# A nanobody against a Flavobacteriaceae DNA-binding protein

The target was a DNA-binding protein from Flavobacteriaceae.

Target sequence: MNSIKNLERLQLLHFLIKMEQTGSPMELADKLRVGERTAYLLLEQLKDYKAKIAYDRSRKTYFYKNDFELEVSISVAVSNGGQITHLFDGSYFVKG

Starting nanobody, numbered sequentially along the chain: EVQLVESGGGLVQAGGSLRLSCVASGIGANTNSMAWYRQPPGNERDWVATIHGEFLVYADSVKGRFTVSRDNAKNTLYLQMNSLEPEDTATYYCWDLRRKIWGQGTLVTVSS

A model of the two together, with the target as the first chain:
Amino acid sequence: MNSIKNLERLQLLHFLIKMEQTGSPMELADKLRVGERTAYLLLEQLKDYKAKIAYDRSRKTYFYKNDFELEVSISVAVSNGGQITHLFDGSYFVKG
Amino acid sequence: EVQLVESGGGLVQAGGSLRLSCVASGIGANTNSMAWYRQPPGNERDWVATIHGEFLVYADSVKGRFTVSRDNAKNTLYLQMNSLEPEDTATYYCWDLRRKIWGQGTLVTVSS
């Protein structure tokens, strides 16, 4: 189960990999505000979604080996006595 | 629809500071997932920084000198640029990650 913060981190990770601007594993973890173990778990989550990810040691970046795009849509709605109120939070993806 | 307008560019001496603004307007405009890019004369656009939710990430070349912030009430993204160098000379653009739209750009010239 992913928290909303972890979904935001996953989108940021995807963006950094697309741009090839992740840095080393330690630098990536810092950018995501997590430890290296959690950064690897987020990378594994992208691989579970069928991303093919490699690491380039000379450029110090992860990159995609396949044509991969991450799209997450999050909506939050509440019902009080049959009245539905839509709440949005921080999901900011466009399928491309 | 959604439009991005940058401002605050100009001529500044090396070592100086400048603050750029990017105002997002139109239906659905917000500044939650935004980036700054720059295009040096005769070169391709280079990534500068991203603000995504609470996360701020910077290109190595500007880390420690540039700061991104936002004012949600004004739908405005800012780039504070300190310790400017001639290599920072470029047209600076904001970019909306969700809508994949560019602003028109604002020129920054850093003289030695």

All structures and binding effects described here were computed, and none has been checked by experiment.

## CDR2 and CDR1

The first candidate, V57Y, was predicted to bind far worse than the starting design, which served as the incumbent. In CDR2, V57 had rested against target L12 and K31. With tyrosine there, the complex could not be modeled reliably, so no new contacts could be read. A large ring may not have fitted where the compact valine did.

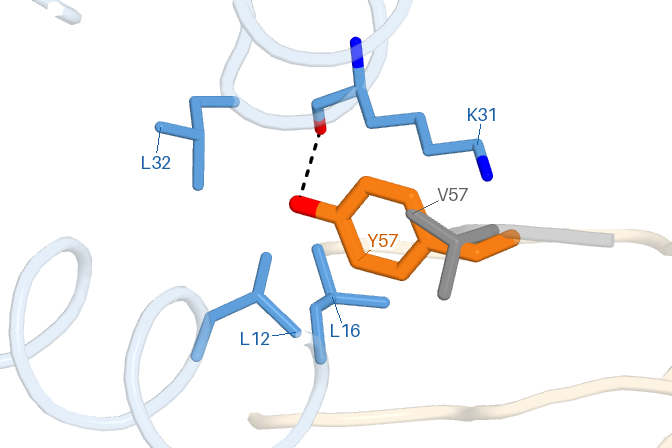
V57Y beside target L12, L16, K31 and L32, with the old side chain gray, the new one orange and target residues blue. Dashes in these pictures mark polar contacts in a single prediction; the discussion ignores those that don't recur across predictions.

F55Q also brought a large predicted loss. The CDR2 phenylalanine had lain among target K5, R9, L12, L32 and R33, and glutamine gave no dependable binding geometry. Lysine and arginine have long hydrocarbon stems, so together with leucines they can form a nonpolar seat, which probably suited a ring better than an amide.

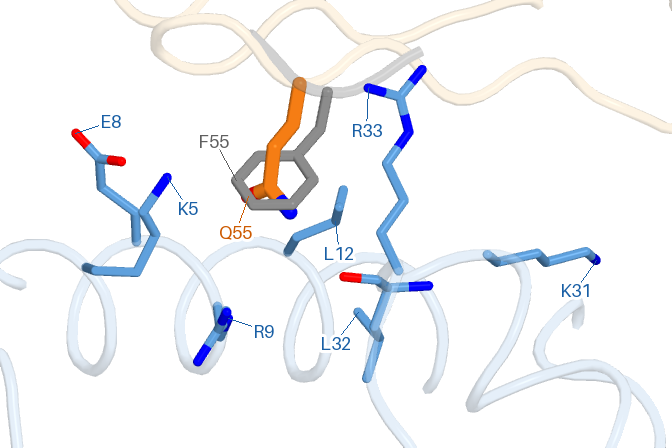
F55Q with target K5, R9, L12, L32 and R33.

T31L, in CDR1, was predicted to be beneficial and became the incumbent. Neither threonine nor leucine touched the target consistently. Elsewhere, binder S33 came against target F15, and binder R98 gained a hydrogen bond and close contact with target Q11. The benefit was presumably indirect, perhaps through the way the loop settled.

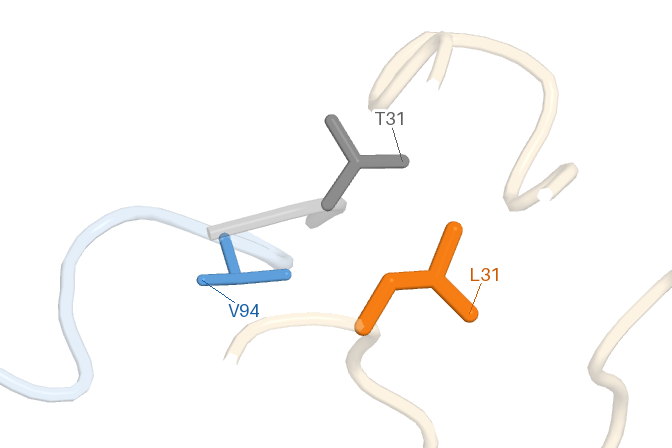
T31L near target V94.

G28L/F55L scored below the incumbent. In CDR1, G28 had only grazed target K95, and L28 made no lasting contact. L55 kept target R9, L12 and R33 but no longer reached K5 or L32. The nanobody also moved, with its S33 and H52 leaving target F15 while its W47 and T50 arrived there. Leucine may have underfilled the phenylalanine's site, although replacing a flexible glycine could also have contributed.

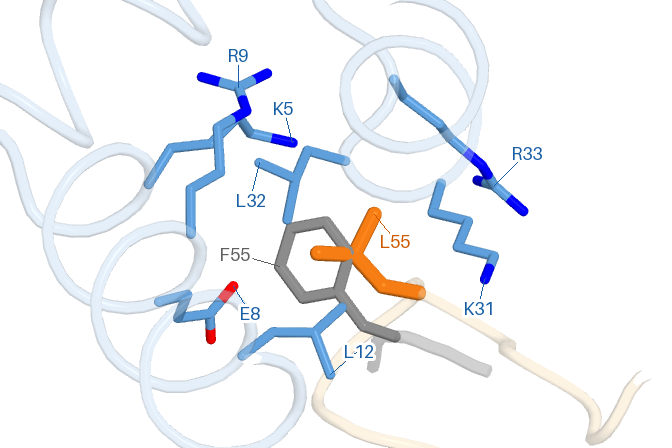
F55L with target K5, R9, L12, L32 and R33.

## CDR3 and the neighboring loops

L97I, in CDR3, was predicted to bind worse. Leucine had bridged target F15 and M19, whereas isoleucine touched only F15. The nanobody repositioned, and the contact of its S33 with F15 and the hydrogen bond from its R98 to target Q11 disappeared. Since these isomers differ in where they branch, the nonpolar patch appeared to select for shape as well as hydrophobicity.

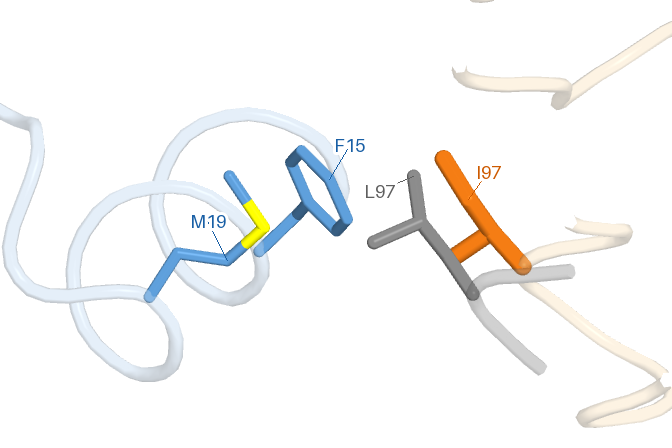
L97I with target F15 and M19.

Back in CDR2, F55D scored far below the incumbent. The ring's broad contact with the target gave way to a complex too uncertain to interpret. An acid might seem a natural partner for target K5, R9 and R33, but a short, charged side chain probably could not cover their stems or the adjacent leucines.

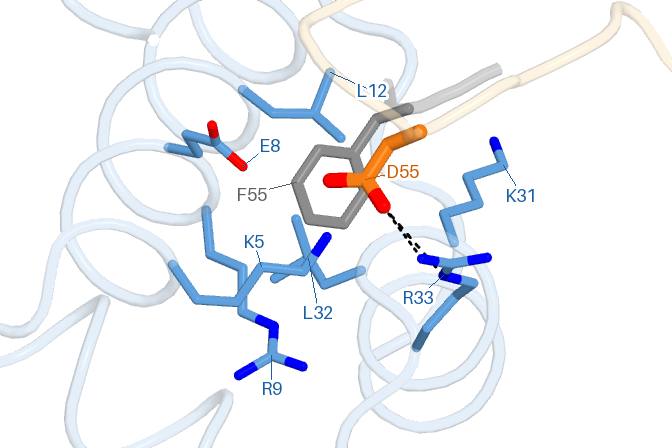
F55D with target K5, R9, L12, L32 and R33.

K100E, in CDR3, gave a predicted gain and joined T31L in the incumbent. The lysine had formed a salt bridge with target E69 while sitting near the positive target K18. Glutamate reversed the arrangement, pairing with K18 and lying near the negative E69. Each version thus had an attraction and a repulsion, and the result suggested that K18 was the more influential neighbor.

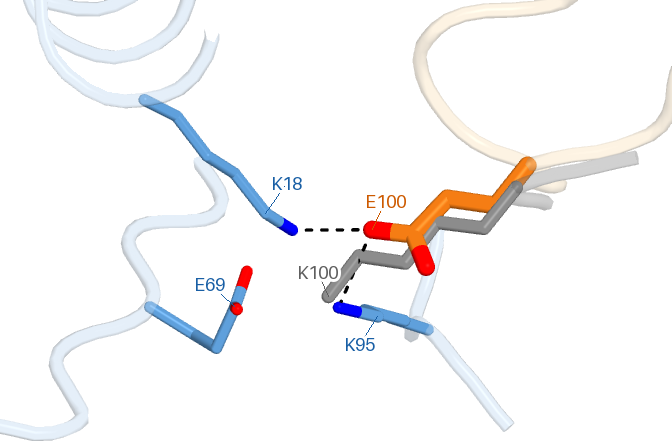
K100E with target K18, E69 and K95.

L97Y was predicted to be strongly deleterious. Tyrosine retained target F15 but gave up M19, as isoleucine had. Binder S33 and R98 also lost touch with F15, and binder N32 with target S91. The larger, polar-tipped ring apparently disturbed the residues gathered around F15 without reproducing leucine's fit.

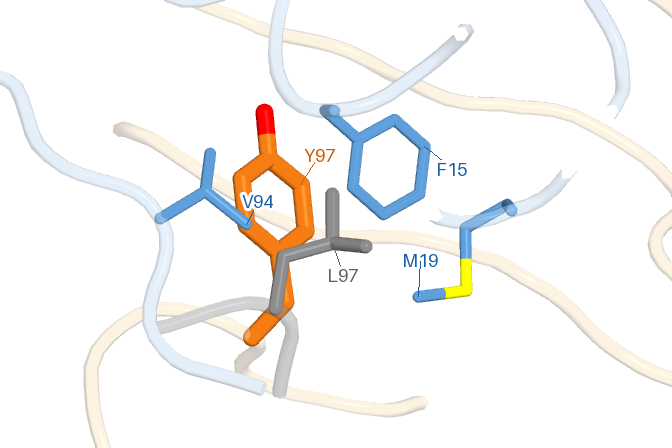
L97Y with target F15, M19 and V94.

N32H/R98V was predicted to be neutral and was not kept. In CDR1, N32 had hydrogen-bonded to target S91, while H32 bonded to target E8 and Y92. In CDR3, R98 had bonded to target Q11 and leaned against F15 and Y92, while V98 lay against Y92 and F93. Binder H52 also gained a hydrogen bond to E8. The new interactions may have offset the lost ones, but the separate effects of the substitutions remained unknown.

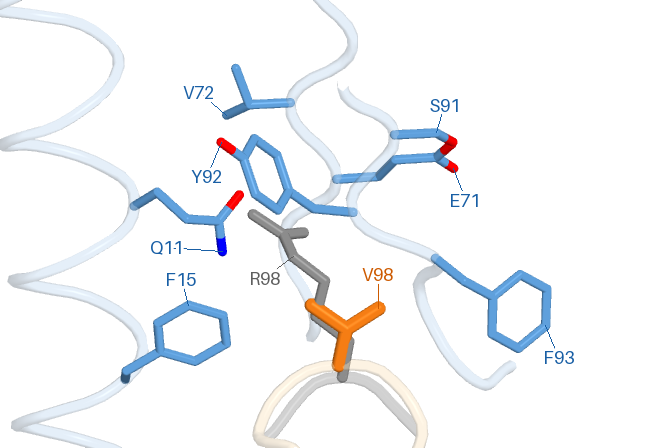
R98V with target Q11, F15, S91, Y92 and F93.

R98Y led to a predicted loss. Tyrosine preserved the hydrogen bond to target Q11 and the contact with F15, and exchanged target Y92 for E71. Farther away, binder N32 lost its close fit with target S91, and binder E54 lost a backbone hydrogen bond to target R33. Keeping the Q11 bond was therefore not enough, possibly because the rigid ring unsettled other parts of the interface.

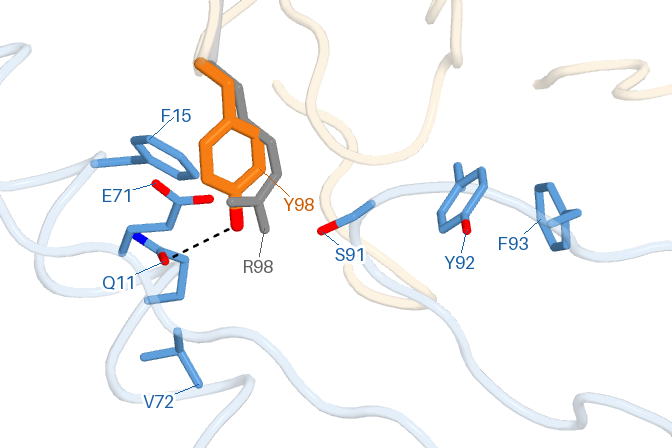
R98Y with target Q11, F15, E71 and Y92.

R99L scored level with the incumbent, which stayed in place. Neither side chain at this CDR3 position engaged the target persistently. The adjacent binder R98 traded target Q11 for a salt bridge with target E71, and binder F55 slipped from target L32. These rearrangements had little net effect, suggesting that R98 had more than one workable partner.

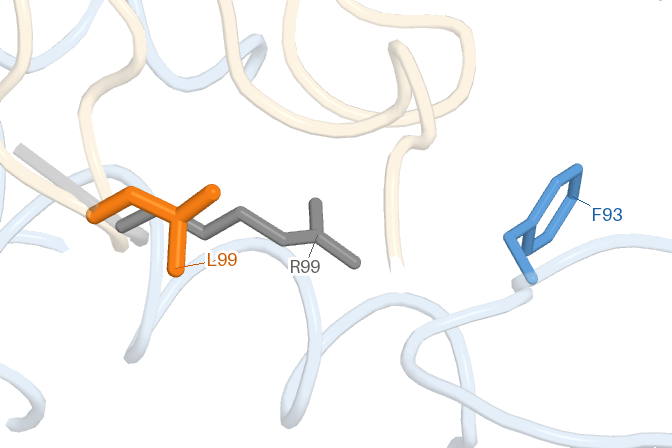
R99L near target F93.

## CDR2 and the target's N-terminal helix

H52F was predicted to bind worse. The CDR2 histidine had hydrogen-bonded to the backbone of target E8 and touched Q11, L12 and Y92. Phenylalanine lay against target E8, Q11, L12, F15 and F93, but its ring has no nitrogen with which to make that bond. Binder N32 also drew away from target S91. Wider nonpolar contact apparently did not repay the loss of a well-placed polar group.

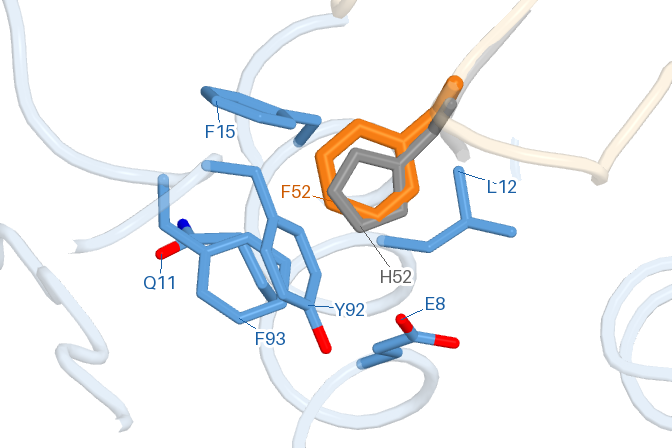
H52F with target E8, Q11, L12, F15, Y92 and F93.

E54I/L97N produced a large predicted loss. In CDR2, E54 had formed a salt bridge with target K5 and a backbone hydrogen bond to target R33, whereas I54 merely brushed that region. N97 kept target F15 but missed M19, and the bond from binder R98 to target Q11 vanished. The candidate had removed a charge from a basic site and added polarity at a nonpolar one, and either change or both could have been responsible.

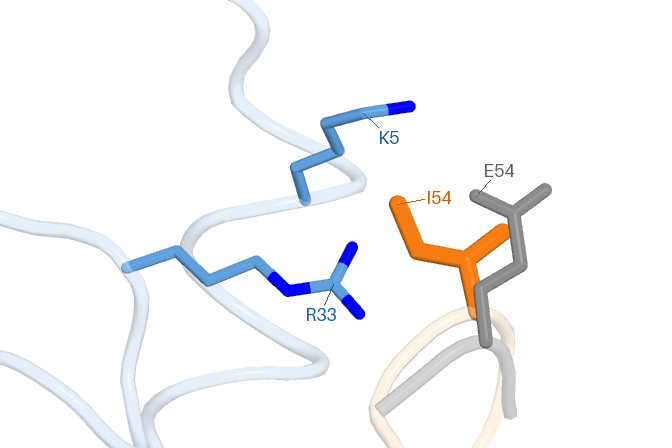
E54I with target K5 and R33.

N30F/V57W scored far below the incumbent. N30, in CDR1, had been at the fringe of target S91, and V57 had touched target K31. With both aromatics present, the nanobody had no credible placement. Crowding at position 57 would agree with the V57Y result, although a contribution from N30F could not be excluded.

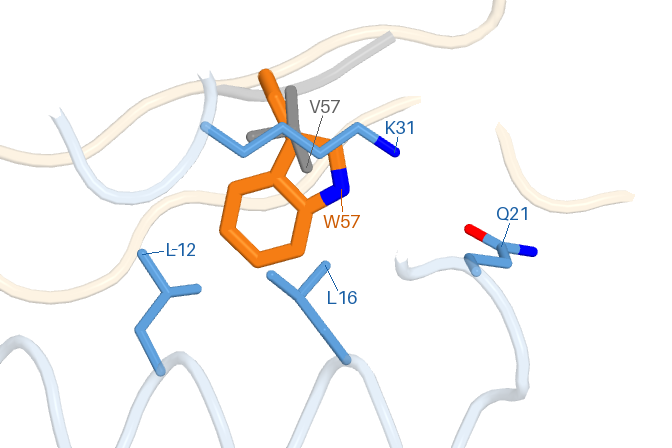
V57W with target L12, L16, Q21 and K31.

F55Q/R99V was predicted to be deleterious. Q55 hydrogen-bonded to the backbone of target E8 and touched L12, but abandoned the ring's contacts with K5, R9, L32 and R33. Position 99 remained away from the target. As the nanobody moved, its H52 lost the bond to E8 and its E54 lost the salt bridge with K5. F55Q was the likelier cause, since it had scored poorly alone in the starting design and position 99 had tolerated leucine.

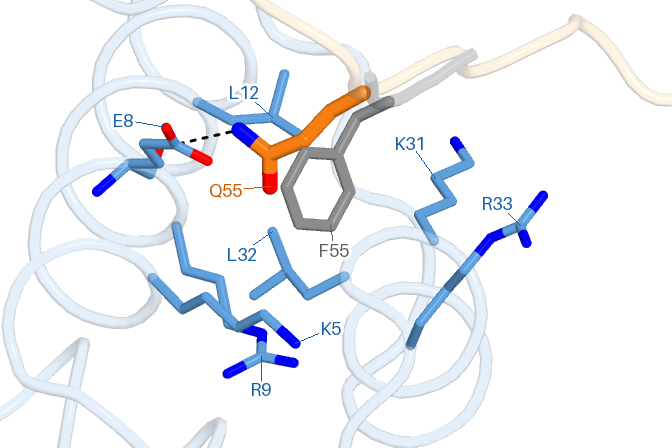
F55Q with target K5, E8, R9, L12, L32 and R33.

F55R was predicted to bind much worse. Arginine still touched target L12 and R33 and found a hydrogen bond to the backbone of L32, but it placed a positive charge beside target R9 and R33. The neighboring binder E54 lost its links to both K5 and R33. Repulsion probably compounded the problem shared by every replacement at position 55, the loss of the ring's broad nonpolar contact.

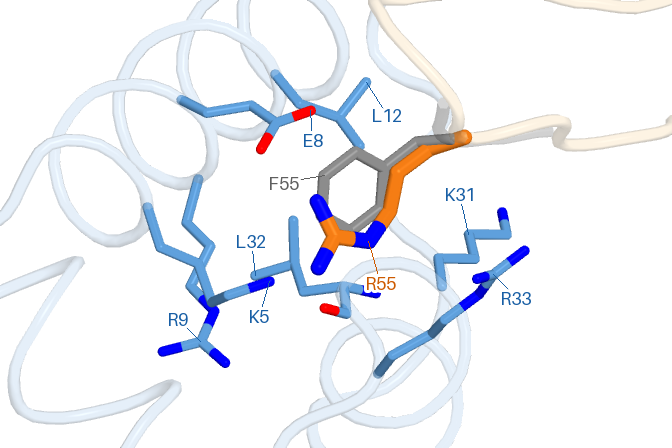
F55R with target R9, L12, L32 and R33.

## Side chains along CDR2

L56Y left predicted binding essentially unchanged and was not adopted. Leucine and tyrosine both only skimmed target R33, and the loss of close contact between binder N32 and target S91 carried no evident cost. Although it lay between the sensitive F55 and V57, this side chain seemed to sit largely outside the interface.

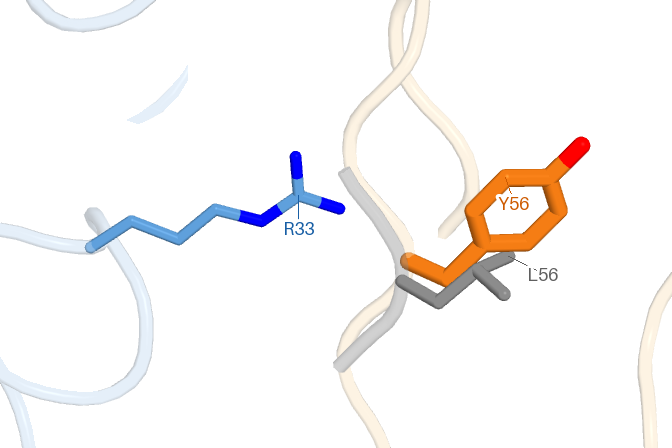
L56Y near target R33.

L56A was likewise predicted to be neutral, and the incumbent kept its leucine. Alanine had the same marginal contact with target R33, while binder R98 eased away from target Q11. Tolerance of both a larger and a smaller residue supported the view that the side chain at position 56 contributed little.

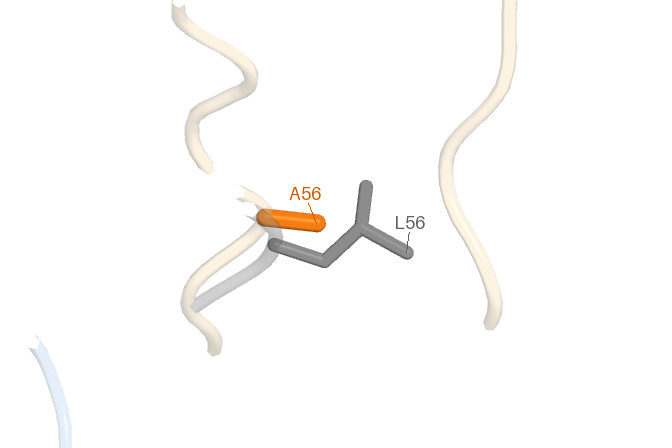
L56A, with no target residue close enough to be drawn.

T50L/E54D scored above the incumbent and replaced it. T50 had scarcely reached target L12 and M19, whereas L50 sat against both, and framework residue W47 of the binder also gained contact with M19. D54 kept the salt bridge with target K5 and the backbone hydrogen bond to R33, and added a salt bridge with R33, though it lay near the negative target E8. Fuller nonpolar packing and added charge pairing were both plausible sources of the gain, and neither substitution was tried alone.

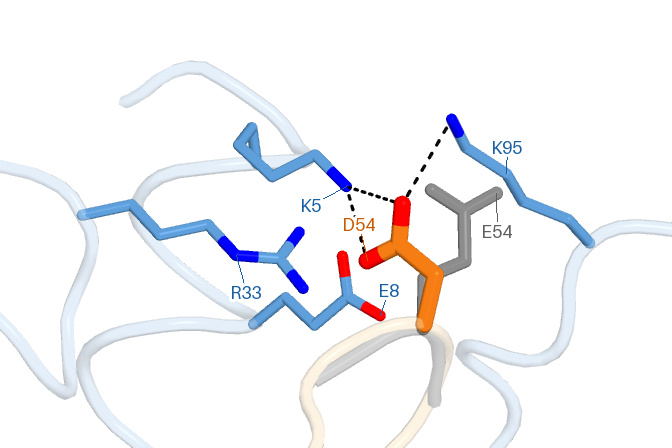
E54D with target K5, E8, R33 and K95.

## The interface as a whole

The best design overall carried T31L/T50L/E54D/K100E. It was predicted to bind far better than the starting nanobody, and its interface was modeled with confidence.

Final sequence: EVQLVESGGGLVQAGGSLRLSCVASGIGANLNSMAWYRQPPGNERDWVALIHGDFLVYADSVKGRFTVSRDNAKNTLYLQMNSLEPEDTATYYCWDLRREIWGQGTLVTVSS

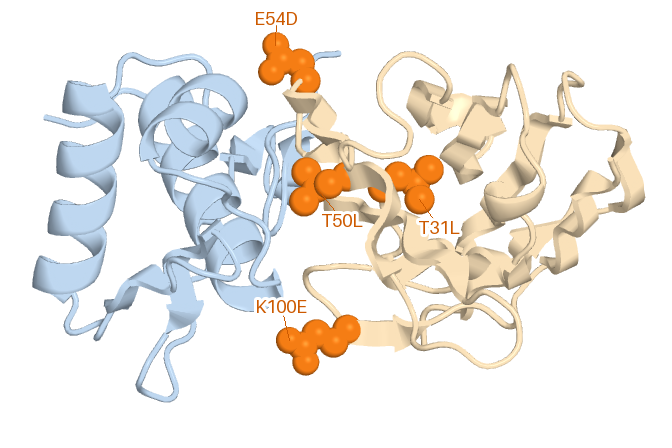
The whole final complex, with the target pale blue, the binder pale orange and the side chains that differ from the start as orange spheres.

The predictions favored close-fitting nonpolar side chains over the target's helical surface. Binder F55 covered the site formed by target K5, R9, L12, L32 and R33, and every candidate that replaced it scored lower. Binder L97 spanned target F15 and M19, a reach that isoleucine, tyrosine and asparagine all lacked. L50 extended the coverage across target L12 and M19, and the small V57 was preferred beside target K31.

Around this core, the models favored specifically placed polar groups: histidine at binder position 52 for the backbone of target E8, an acid at 54 for target K5 and R33, and glutamate at 100 for target K18. Arginine at 98 served target Q11 and F15, although valine was tolerated there together with N32H. Leucine at 31 appeared to help indirectly, while positions 56 and 99 accepted change without a predicted benefit.

The changes to avoid, on these predictions, were polar or charged residues at binder position 55, large aromatics at 57, departures from leucine at 97, phenylalanine at 52 and tyrosine at 98.